Substitutions in a minibinder against a Pseudoalteromonas HU protein

The target is an HU family DNA-binding protein from an unclassified Pseudoalteromonas. The site is a broad, largely hydrophobic surface that spans helices, strands and loops, with charged residues scattered along it.

Target sequence: MVKLKVNIKNLKTLAIAMAEQNNDFDVEKCEKAIQIILEKISNGIAKGDKTDIRQFGTITPVVYEPALRRNPATGDFVAKGYTVKAHFRPATKLKNMVA

The starting design is a minibinder of 90 residues in three helices: DDDDDDNPGFKLVLRILNYFKEIRDKLKKKKKATKKLVKKLKKIAKEVGKKLFEFFEKEVDESEELMRMGKPFMNLLVNIMKEILDEALQ

Predicted starting complex, target first:
Amino acid sequence: MVKLKVNIKNLKTLAIAMAEQNNDFDVEKCEKAIQIILEKISNGIAKGDKTDIRQFGTITPVVYEPALRRNPATGDFVAKGYTVKAHFRPATKLKNMVA
Amino acid sequence: DDDDDDNPGFKLVLRILNYFKEIRDKLKKKKKATKKLVKKLKKIAKEVGKKLFEFFEKEVDESEELMRMGKPFMNLLVNIMKEILDEALQ
Repeated sequence: MVKLKVNIKNLKTLAIAMAEQNNDFDVEKCEKAIQIILEKISNGIAKGDKTDIRQFGTITPVVYEPALRRNPATGDFVAKGYTVKAHFRPATKLKNMVA
Repeated sequence: DDDDDDNPGFKLVLRILNYFKEIRDKLKKKKKATKKLVKKLKKIAKEVGKKLFEFFEKEVDESEELMRMGKPFMNLLVNIMKEILDEALQ
């Protein structure tokens, strides 16, 4: 049995691991699916205010406002839209359990 | 710590996986890992995977193909977290 790789650097690494665990999937299809799945997860989190996972911690949506950025190649300003990120805060009980 | 993709969900997954790696490293450094503790931590990892799947499930439309691939992906993430935790016993 091939040992599962735990050093995840990018989506491609996840796709390769997924394809290896599911012989019916090719790597390119896995990569596209994973990208969509992760986007859906992020959207689901963004619709909630705060999510508690028992004994693990909380996941909080963080909205970053649009910003104007200068394109260094052209000098033109480029608008960067709203972004939503998920912030994880470990539960105190979990921190104490492994302290 | 630069990612190939600017995917917010991927960054969350990496943060979660890195936290389990921090737990692994702390338990090894303090020689605190036991089979009982690791089993409890694996149960927490399963709850994380379950919650992430719930977020995905709420956002997926009726697409059968995307729904079919969601569970295998969540199982992969849970298995990665479990393997990280098992390394604390090595």

At the start, binder helix 1 runs past target Ile8, Phe56, Phe88 and Leu94. Helix 2 reaches from target Met97 to Ile41 and Lys47, and helix 3 covers the region around target Met18, Phe25 and Ile37. All structures here are predicted, and every effect on binding is computed from them rather than measured. Each design is made from the best one so far, called the incumbent, and compared with it.

Design 1, Val48Phe + Arg68Tyr + Met69Ser, is expected to be a weaker binder than the start, which remains the incumbent. Binder Met69 lies against target Met18, Phe25, Lys29, Cys30 and Ala33, a patch that the short serine only grazes. Binder Tyr68 loses the arginine's contact with target Phe25, while binder Phe48 adds target Ile53. The lost helix 3 packing probably outweighs that gain, though no substitution is isolated.

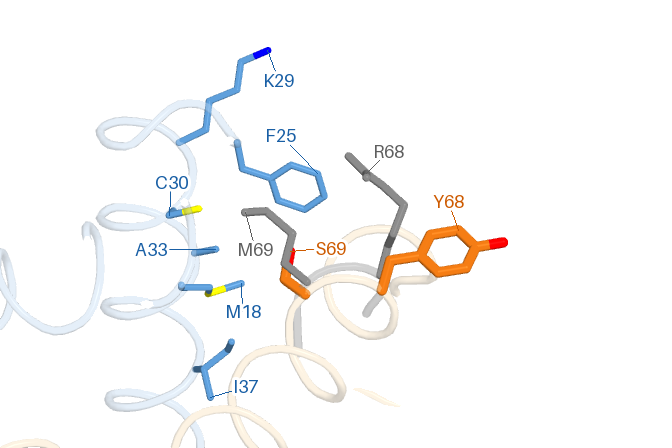
Met69Ser and Arg68Tyr, with old side chains in gray, new ones in orange, and target residues including Met18, Phe25 and Lys29 in blue. Dashes in these pictures mark polar contacts in a single prediction; some don't hold up in repeat predictions, and the text doesn't count them.

Design 2, Leu14Met + Pro72Ala, is expected to be a stronger binder and becomes the incumbent. Binder Met14 keeps target Ile8 and also reaches Lys9. Binder Ala72 trades the proline's packing against target Phe25 for light contact with Met18, Asn22 and Phe25. Alanine suits a helix better than proline, so a more regular helix 3 may contribute, as may the methionine's reach. Elsewhere, binder Pro8 gains target Val84, while some other helix 1 contacts disappear.

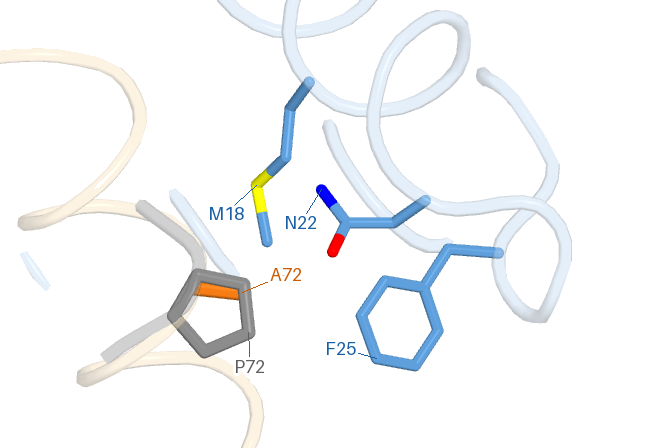
Pro72Ala beside target Met18, Asn22 and Phe25.

With Phe10Tyr + Glu47Ser, design 3 is expected to bind about as well as the incumbent, which stays. Binder Phe10 meets target Asn10, Leu14 and Leu38, whereas the more polar tyrosine holds only Leu38. At binder position 47, glutamate and serine both merely brush target Ile53. The reduced packing carries no evident cost.

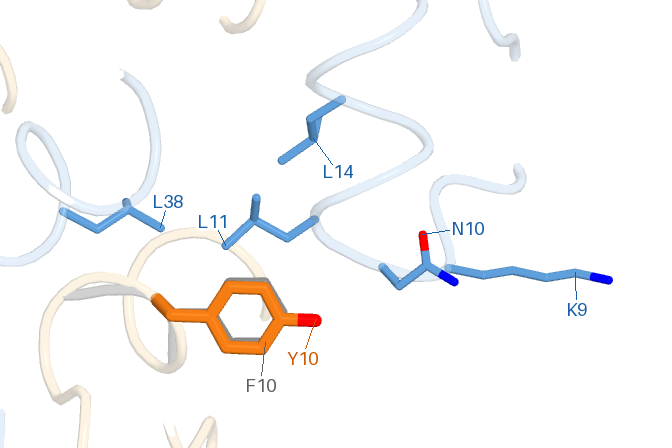
Phe10Tyr among target Asn10, Leu11, Leu14 and Leu38.

Design 4, Ile23His + Phe73Gln, is expected to be a far weaker binder and is dropped. The variant cannot be placed reliably on the target, so its contacts are unknown. In the incumbent, binder Phe73 nestles among target Leu14, Met18, Ile34, Ile37 and Leu38, and binder Ile23 rests on target Leu94 and Val98. Polar side chains are probably costly to bury in such hydrophobic surroundings, but either substitution or both could be responsible.

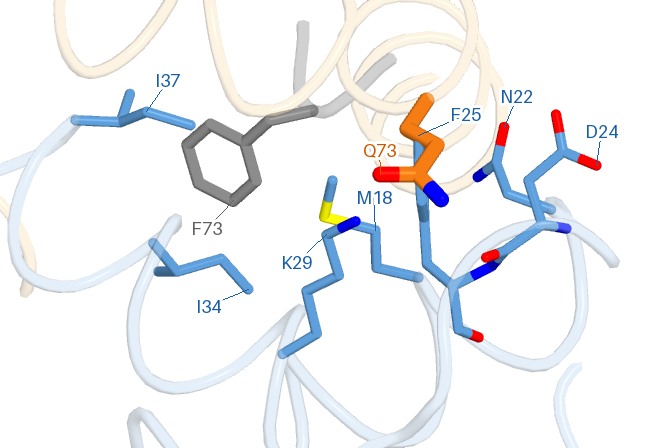
Phe73Gln laid onto the incumbent's pose, near target Met18, Phe25, Ile34 and Ile37.

For design 5, Glu65Ile + Leu66Glu + Gln90Asp, predicted binding is essentially unchanged, and the incumbent stands. The salt bridge from binder Glu65 to target Lys29 goes, while binder position 66 exchanges packing against target Ile36 for a salt bridge to Lys40. One ion pair may be compensating for the other. Binder residue 90 has no lasting contact in either form.

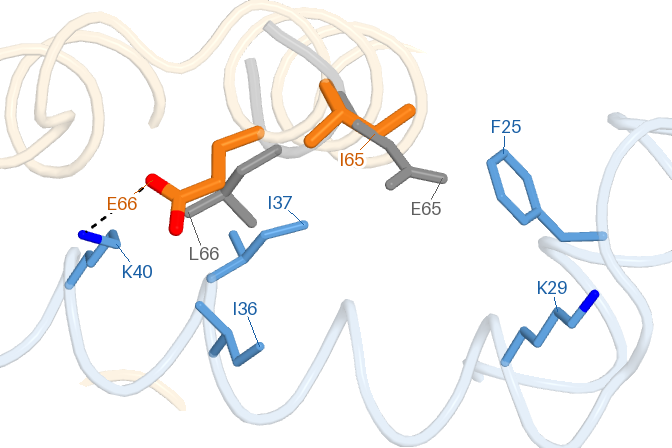
Leu66Glu and Glu65Ile with target Phe25, Lys29, Ile36 and Lys40.

Design 6, Phe55Tyr + Met74Phe, is expected to be a comparable binder and is not kept. Binder Tyr55 preserves the ring's contacts with target Ile41, Gly44, Ile45 and Thr51 and adds a hydrogen bond to Thr51. Binder Phe74 extends from target Ile41 to Ile37 as well. A new hydrogen bond often only repays the cost of shedding water, which may be why little changes.

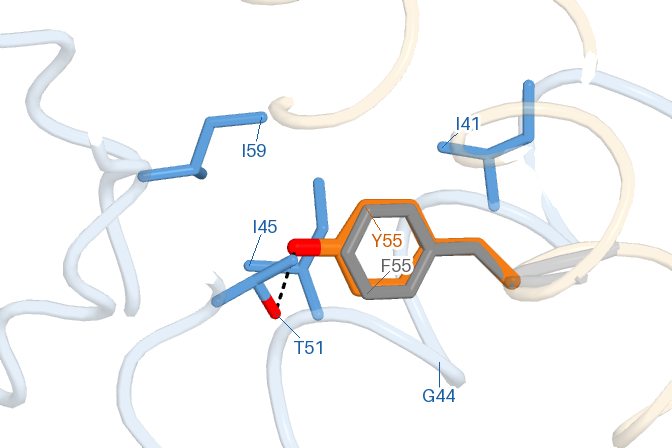
Phe55Tyr against target Ile41, Gly44, Ile45 and Thr51.

Design 7, Asp1Ser + Lys21Glu + Glu47Arg, is expected to be a stronger binder, and all three substitutions pass into the incumbent. Where binder Glu47 hardly reaches target Ile53, the arginine lies along target Arg54 and hydrogen bonds to its backbone, despite their like charges. Binder Ser1 and Glu21 have no stable target partner. The arginine is thus the likeliest source of the gain, although the other charge changes could also matter.

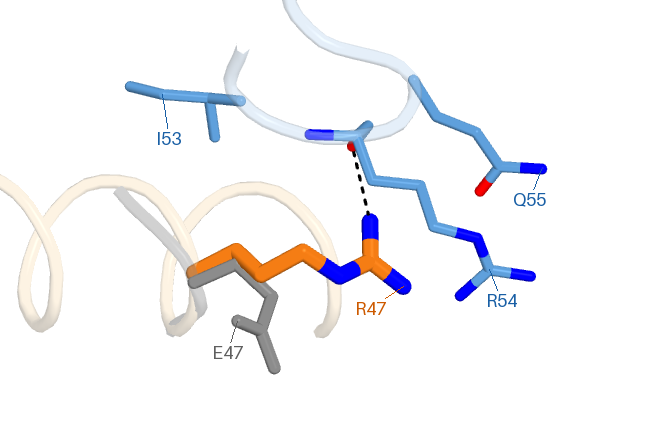
Glu47Arg next to target Ile53, Arg54 and Gln55.

Arg15Tyr + Ile80Phe gives design 8, which is expected to be a weaker binder and is set aside. Binder Arg15 leans on target Phe88, a contact that tyrosine does not maintain. Binder Ile80 fits against target Leu4 and Ile8, whereas phenylalanine meets Met1 instead. One or both rings seem to have the wrong shape for the surfaces that the original side chains cover.

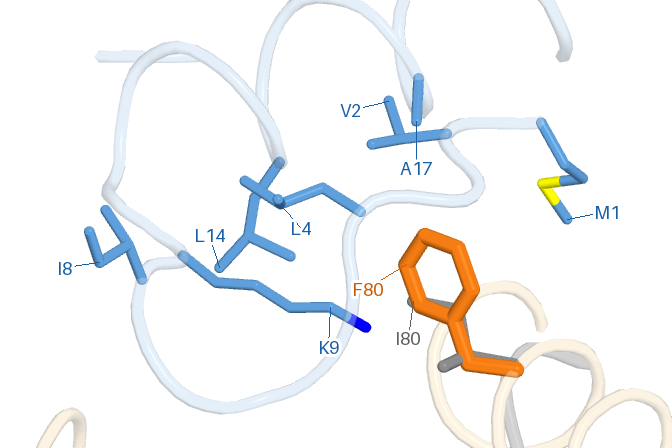
Ile80Phe near target Met1, Leu4 and Ile8.

Design 9, Arg15Gln + Arg47Lys + Met74Ile, is expected to be a weaker binder, so the incumbent holds. Binder Gln15 replaces packing against target Phe88 with hydrogen bonds to the backbone of Ala86 and Phe88. Binder Lys47 leaves target Arg54 for a hydrogen bond to Gln55, and binder Ile74 scarcely reaches target Ile41, which the methionine covers. Binder Pro8 and Gly9 also lose target Ser42. The new polar contacts apparently fail to make up for these losses.

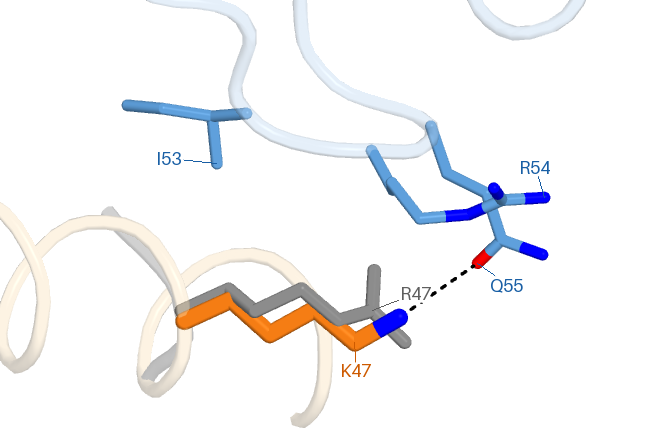
Arg47Lys alongside target Ile53, Arg54 and Gln55.

In design 10, Ile16Phe + Leu37Ile leaves expected binding about level, and neither substitution is retained. The larger binder Phe16 keeps target Phe56 and adds Ile59 and Phe88, but binder Ile37 loses the leucine's hold on target Met97. There appears to be room for a ring at binder position 16, with any benefit either small or offset.

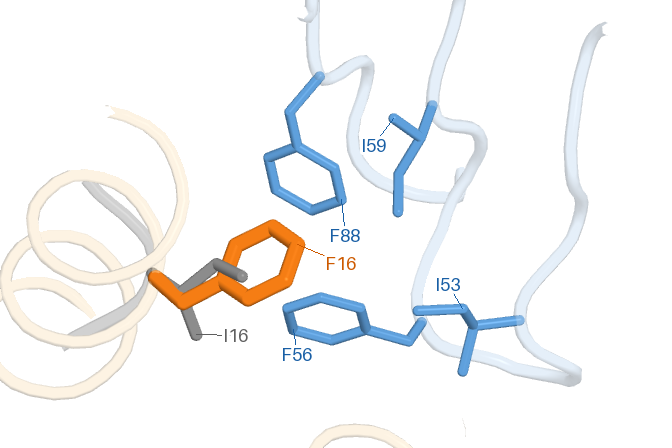
Ile16Phe among target Ile53, Phe56, Ile59 and Phe88.

Design 11, Leu17Val + Arg47Gln + Phe56Tyr, is expected to be a weaker binder and is discarded. Binder Gln47 only skims target Ile53, Arg54 and Gln55, without the arginine's backbone hydrogen bond. Binder Val17 makes firmer contact with target Ile8, and binder Tyr56 keeps target Ile37 and Lys40. The glutamine is a plausible cause, though binder Asn7, Phe10 and Ile23 also lose some packing.

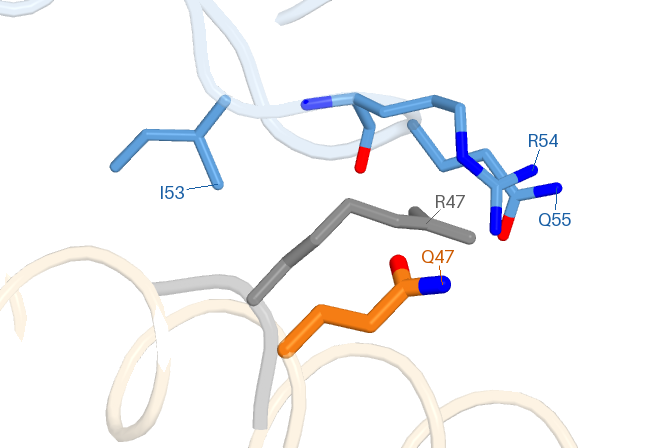
Arg47Gln with target Ile53, Arg54 and Gln55.

Design 12, Arg47Lys + Phe55Leu, is expected to match the incumbent and does not replace it. Binder Lys47 again swaps target Arg54 for a hydrogen bond to Gln55, and binder Leu55 retains only target Gly44 from the ring's patch. Since lysine is tolerated here, the setback in design 9 more probably involves Arg15Gln or Met74Ile.

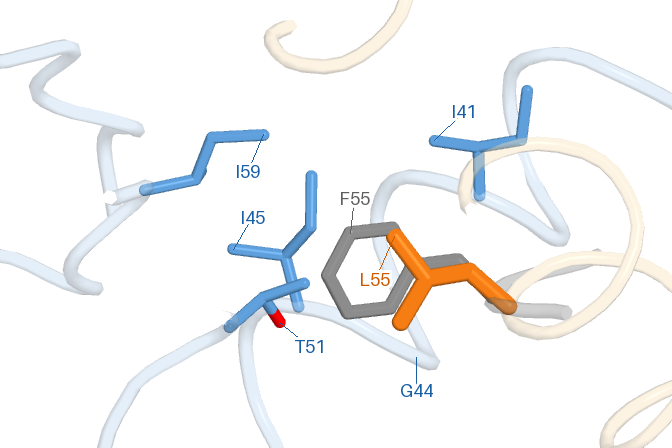
Phe55Leu facing target Ile41, Gly44, Ile45 and Thr51.

With Phe55Leu + Leu66Val + Gln90Arg, design 13 is expected to be a similar binder, leaving the incumbent in place. The smaller side chains loosen contact, binder Leu55 with target Gly44, Ile45 and Thr51, and binder Val66 with target Ile36. Binder Arg90 finds no steady partner. New contacts from binder Leu76 and Asn79 to target Gln21 may compensate, or the lost packing may matter little.

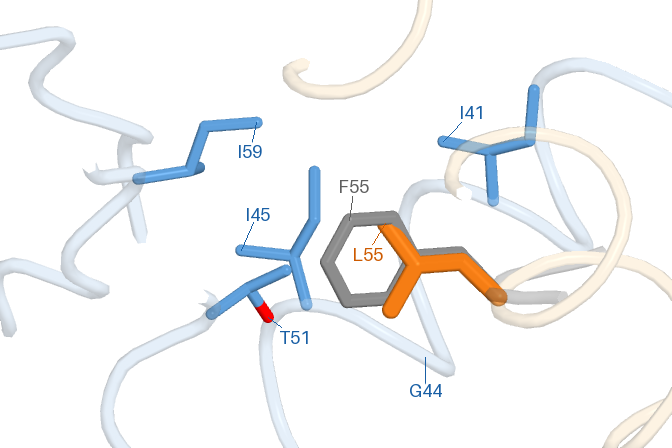
Phe55Leu near target Ile41, Ile45, Thr51 and Ile59.

Design 14, Tyr19Met + Leu52Val + Glu65Tyr, is expected to be a weaker binder and is not carried forward. Binder Met19 keeps target Phe88 and Pro90 but exchanges Leu94 for Phe56. Binder position 52 stays marginal to target Ile41, and binder Tyr65 gives up the salt bridge to target Lys29. Losing the ring at binder position 19 may be the main cost. The bridge could matter too, since its harmless loss in design 5 comes with a replacement.

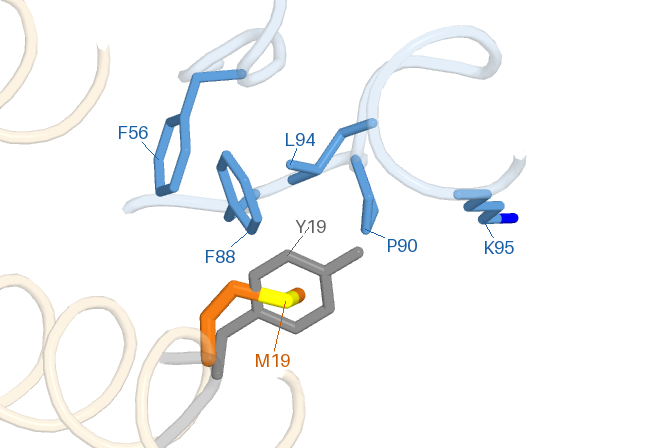
Tyr19Met beside target Phe56, Phe88, Pro90 and Leu94.

For design 15, Tyr19Phe + Phe20Tyr, no real change in binding is expected, and the incumbent remains. Binder Phe19 keeps target Phe88, Pro90 and Leu94 and adds Phe56, while binder Tyr20 meets target Phe56 as phenylalanine does. This suggests that the hydroxyl at binder position 19 is dispensable so long as the ring stays.

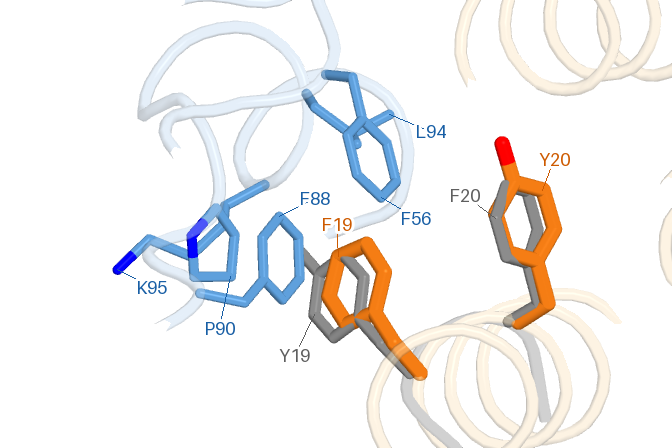
Tyr19Phe and Phe20Tyr with target Phe56, Phe88, Pro90 and Leu94.

Design 16, Lys40Tyr + Asn79Asp + Glu87Val, is expected to be neither a stronger nor a weaker binder and is not adopted. Binder Tyr40 keeps target Met97 and adds Gln55, and binder Asp79 turns a glancing contact with target Gln21 into a hydrogen bond. Binder Val87 loses the glutamate's contact with target Lys5. These gains and losses may roughly cancel.

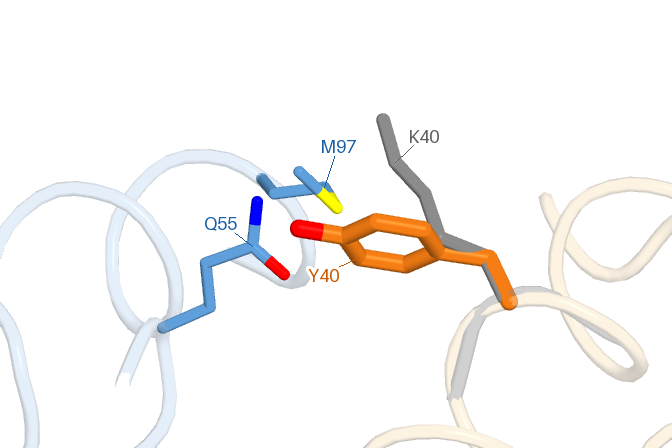
Lys40Tyr next to target Gln55 and Met97.

Leu37Lys + Phe55Tyr gives design 17, which is expected to bind much like the incumbent and does not displace it. Binder Lys37 still lies against target Met97 and adds a hydrogen bond to its backbone. Binder Tyr55 hydrogen bonds to target Thr51 and reaches Ile59. As in design 6, adding hydrogen bonds at already packed positions brings no clear benefit.

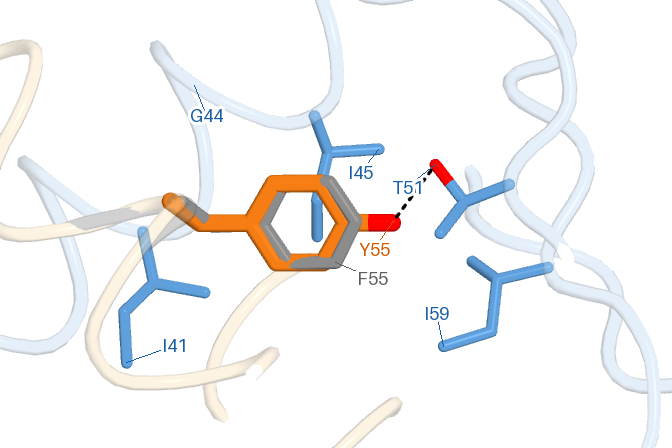
Phe55Tyr among target Ile41, Ile45, Thr51 and Ile59.

The best design overall is design 7, which carries Asp1Ser + Leu14Met + Lys21Glu + Glu47Arg + Pro72Ala. It is expected to be a far stronger binder than the start, and its interface is predicted with confidence.

Final sequence: SDDDDDNPGFKLVMRILNYFEEIRDKLKKKKKATKKLVKKLKKIAKRVGKKLFEFFEKEVDESEELMRMGKAFMNLLVNIMKEILDEALQ

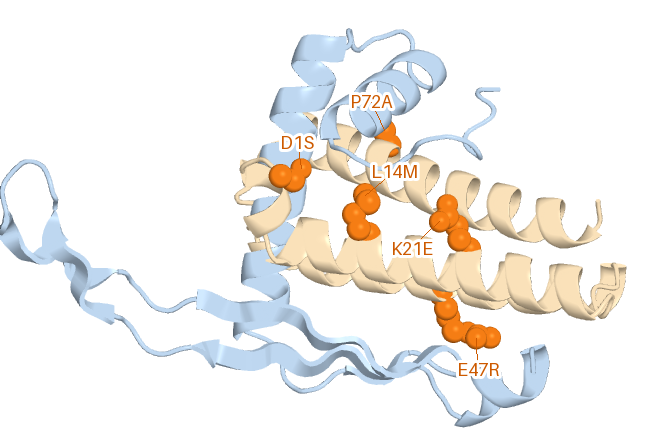
The whole final complex, with the target in pale blue, the binder in pale orange and side chains that differ from the start as orange spheres.

The predictions favor a binder that keeps this target's hydrophobic patches covered, although every design changes several residues and the role of each is inferred. On binder helix 3, that means large nonpolar side chains at Met69 and Phe73 around target Met18, with methionine at binder position 74 and isoleucine at 80. On binder helix 1, it means Arg15 and an aromatic ring at position 19 over target Phe88, and an aliphatic Ile23 against target Leu94 and Val98. The gains come with binder Met14, a helix-friendly Ala72, and a long hydrogen bond donor at position 47 facing target Arg54 and Gln55, where lysine appears able to stand in for arginine.

Binder positions 55 and 66 tolerate varied side chains, and extra hydrogen bonds from 37, 55 or 79 bring no evident advantage. The predictions argue against making binder positions 23 and 73 polar together, and caution against shrinking 69, placing rings at 15 and 80, removing the ring at 19, or putting glutamine in place of the basic side chain at 47.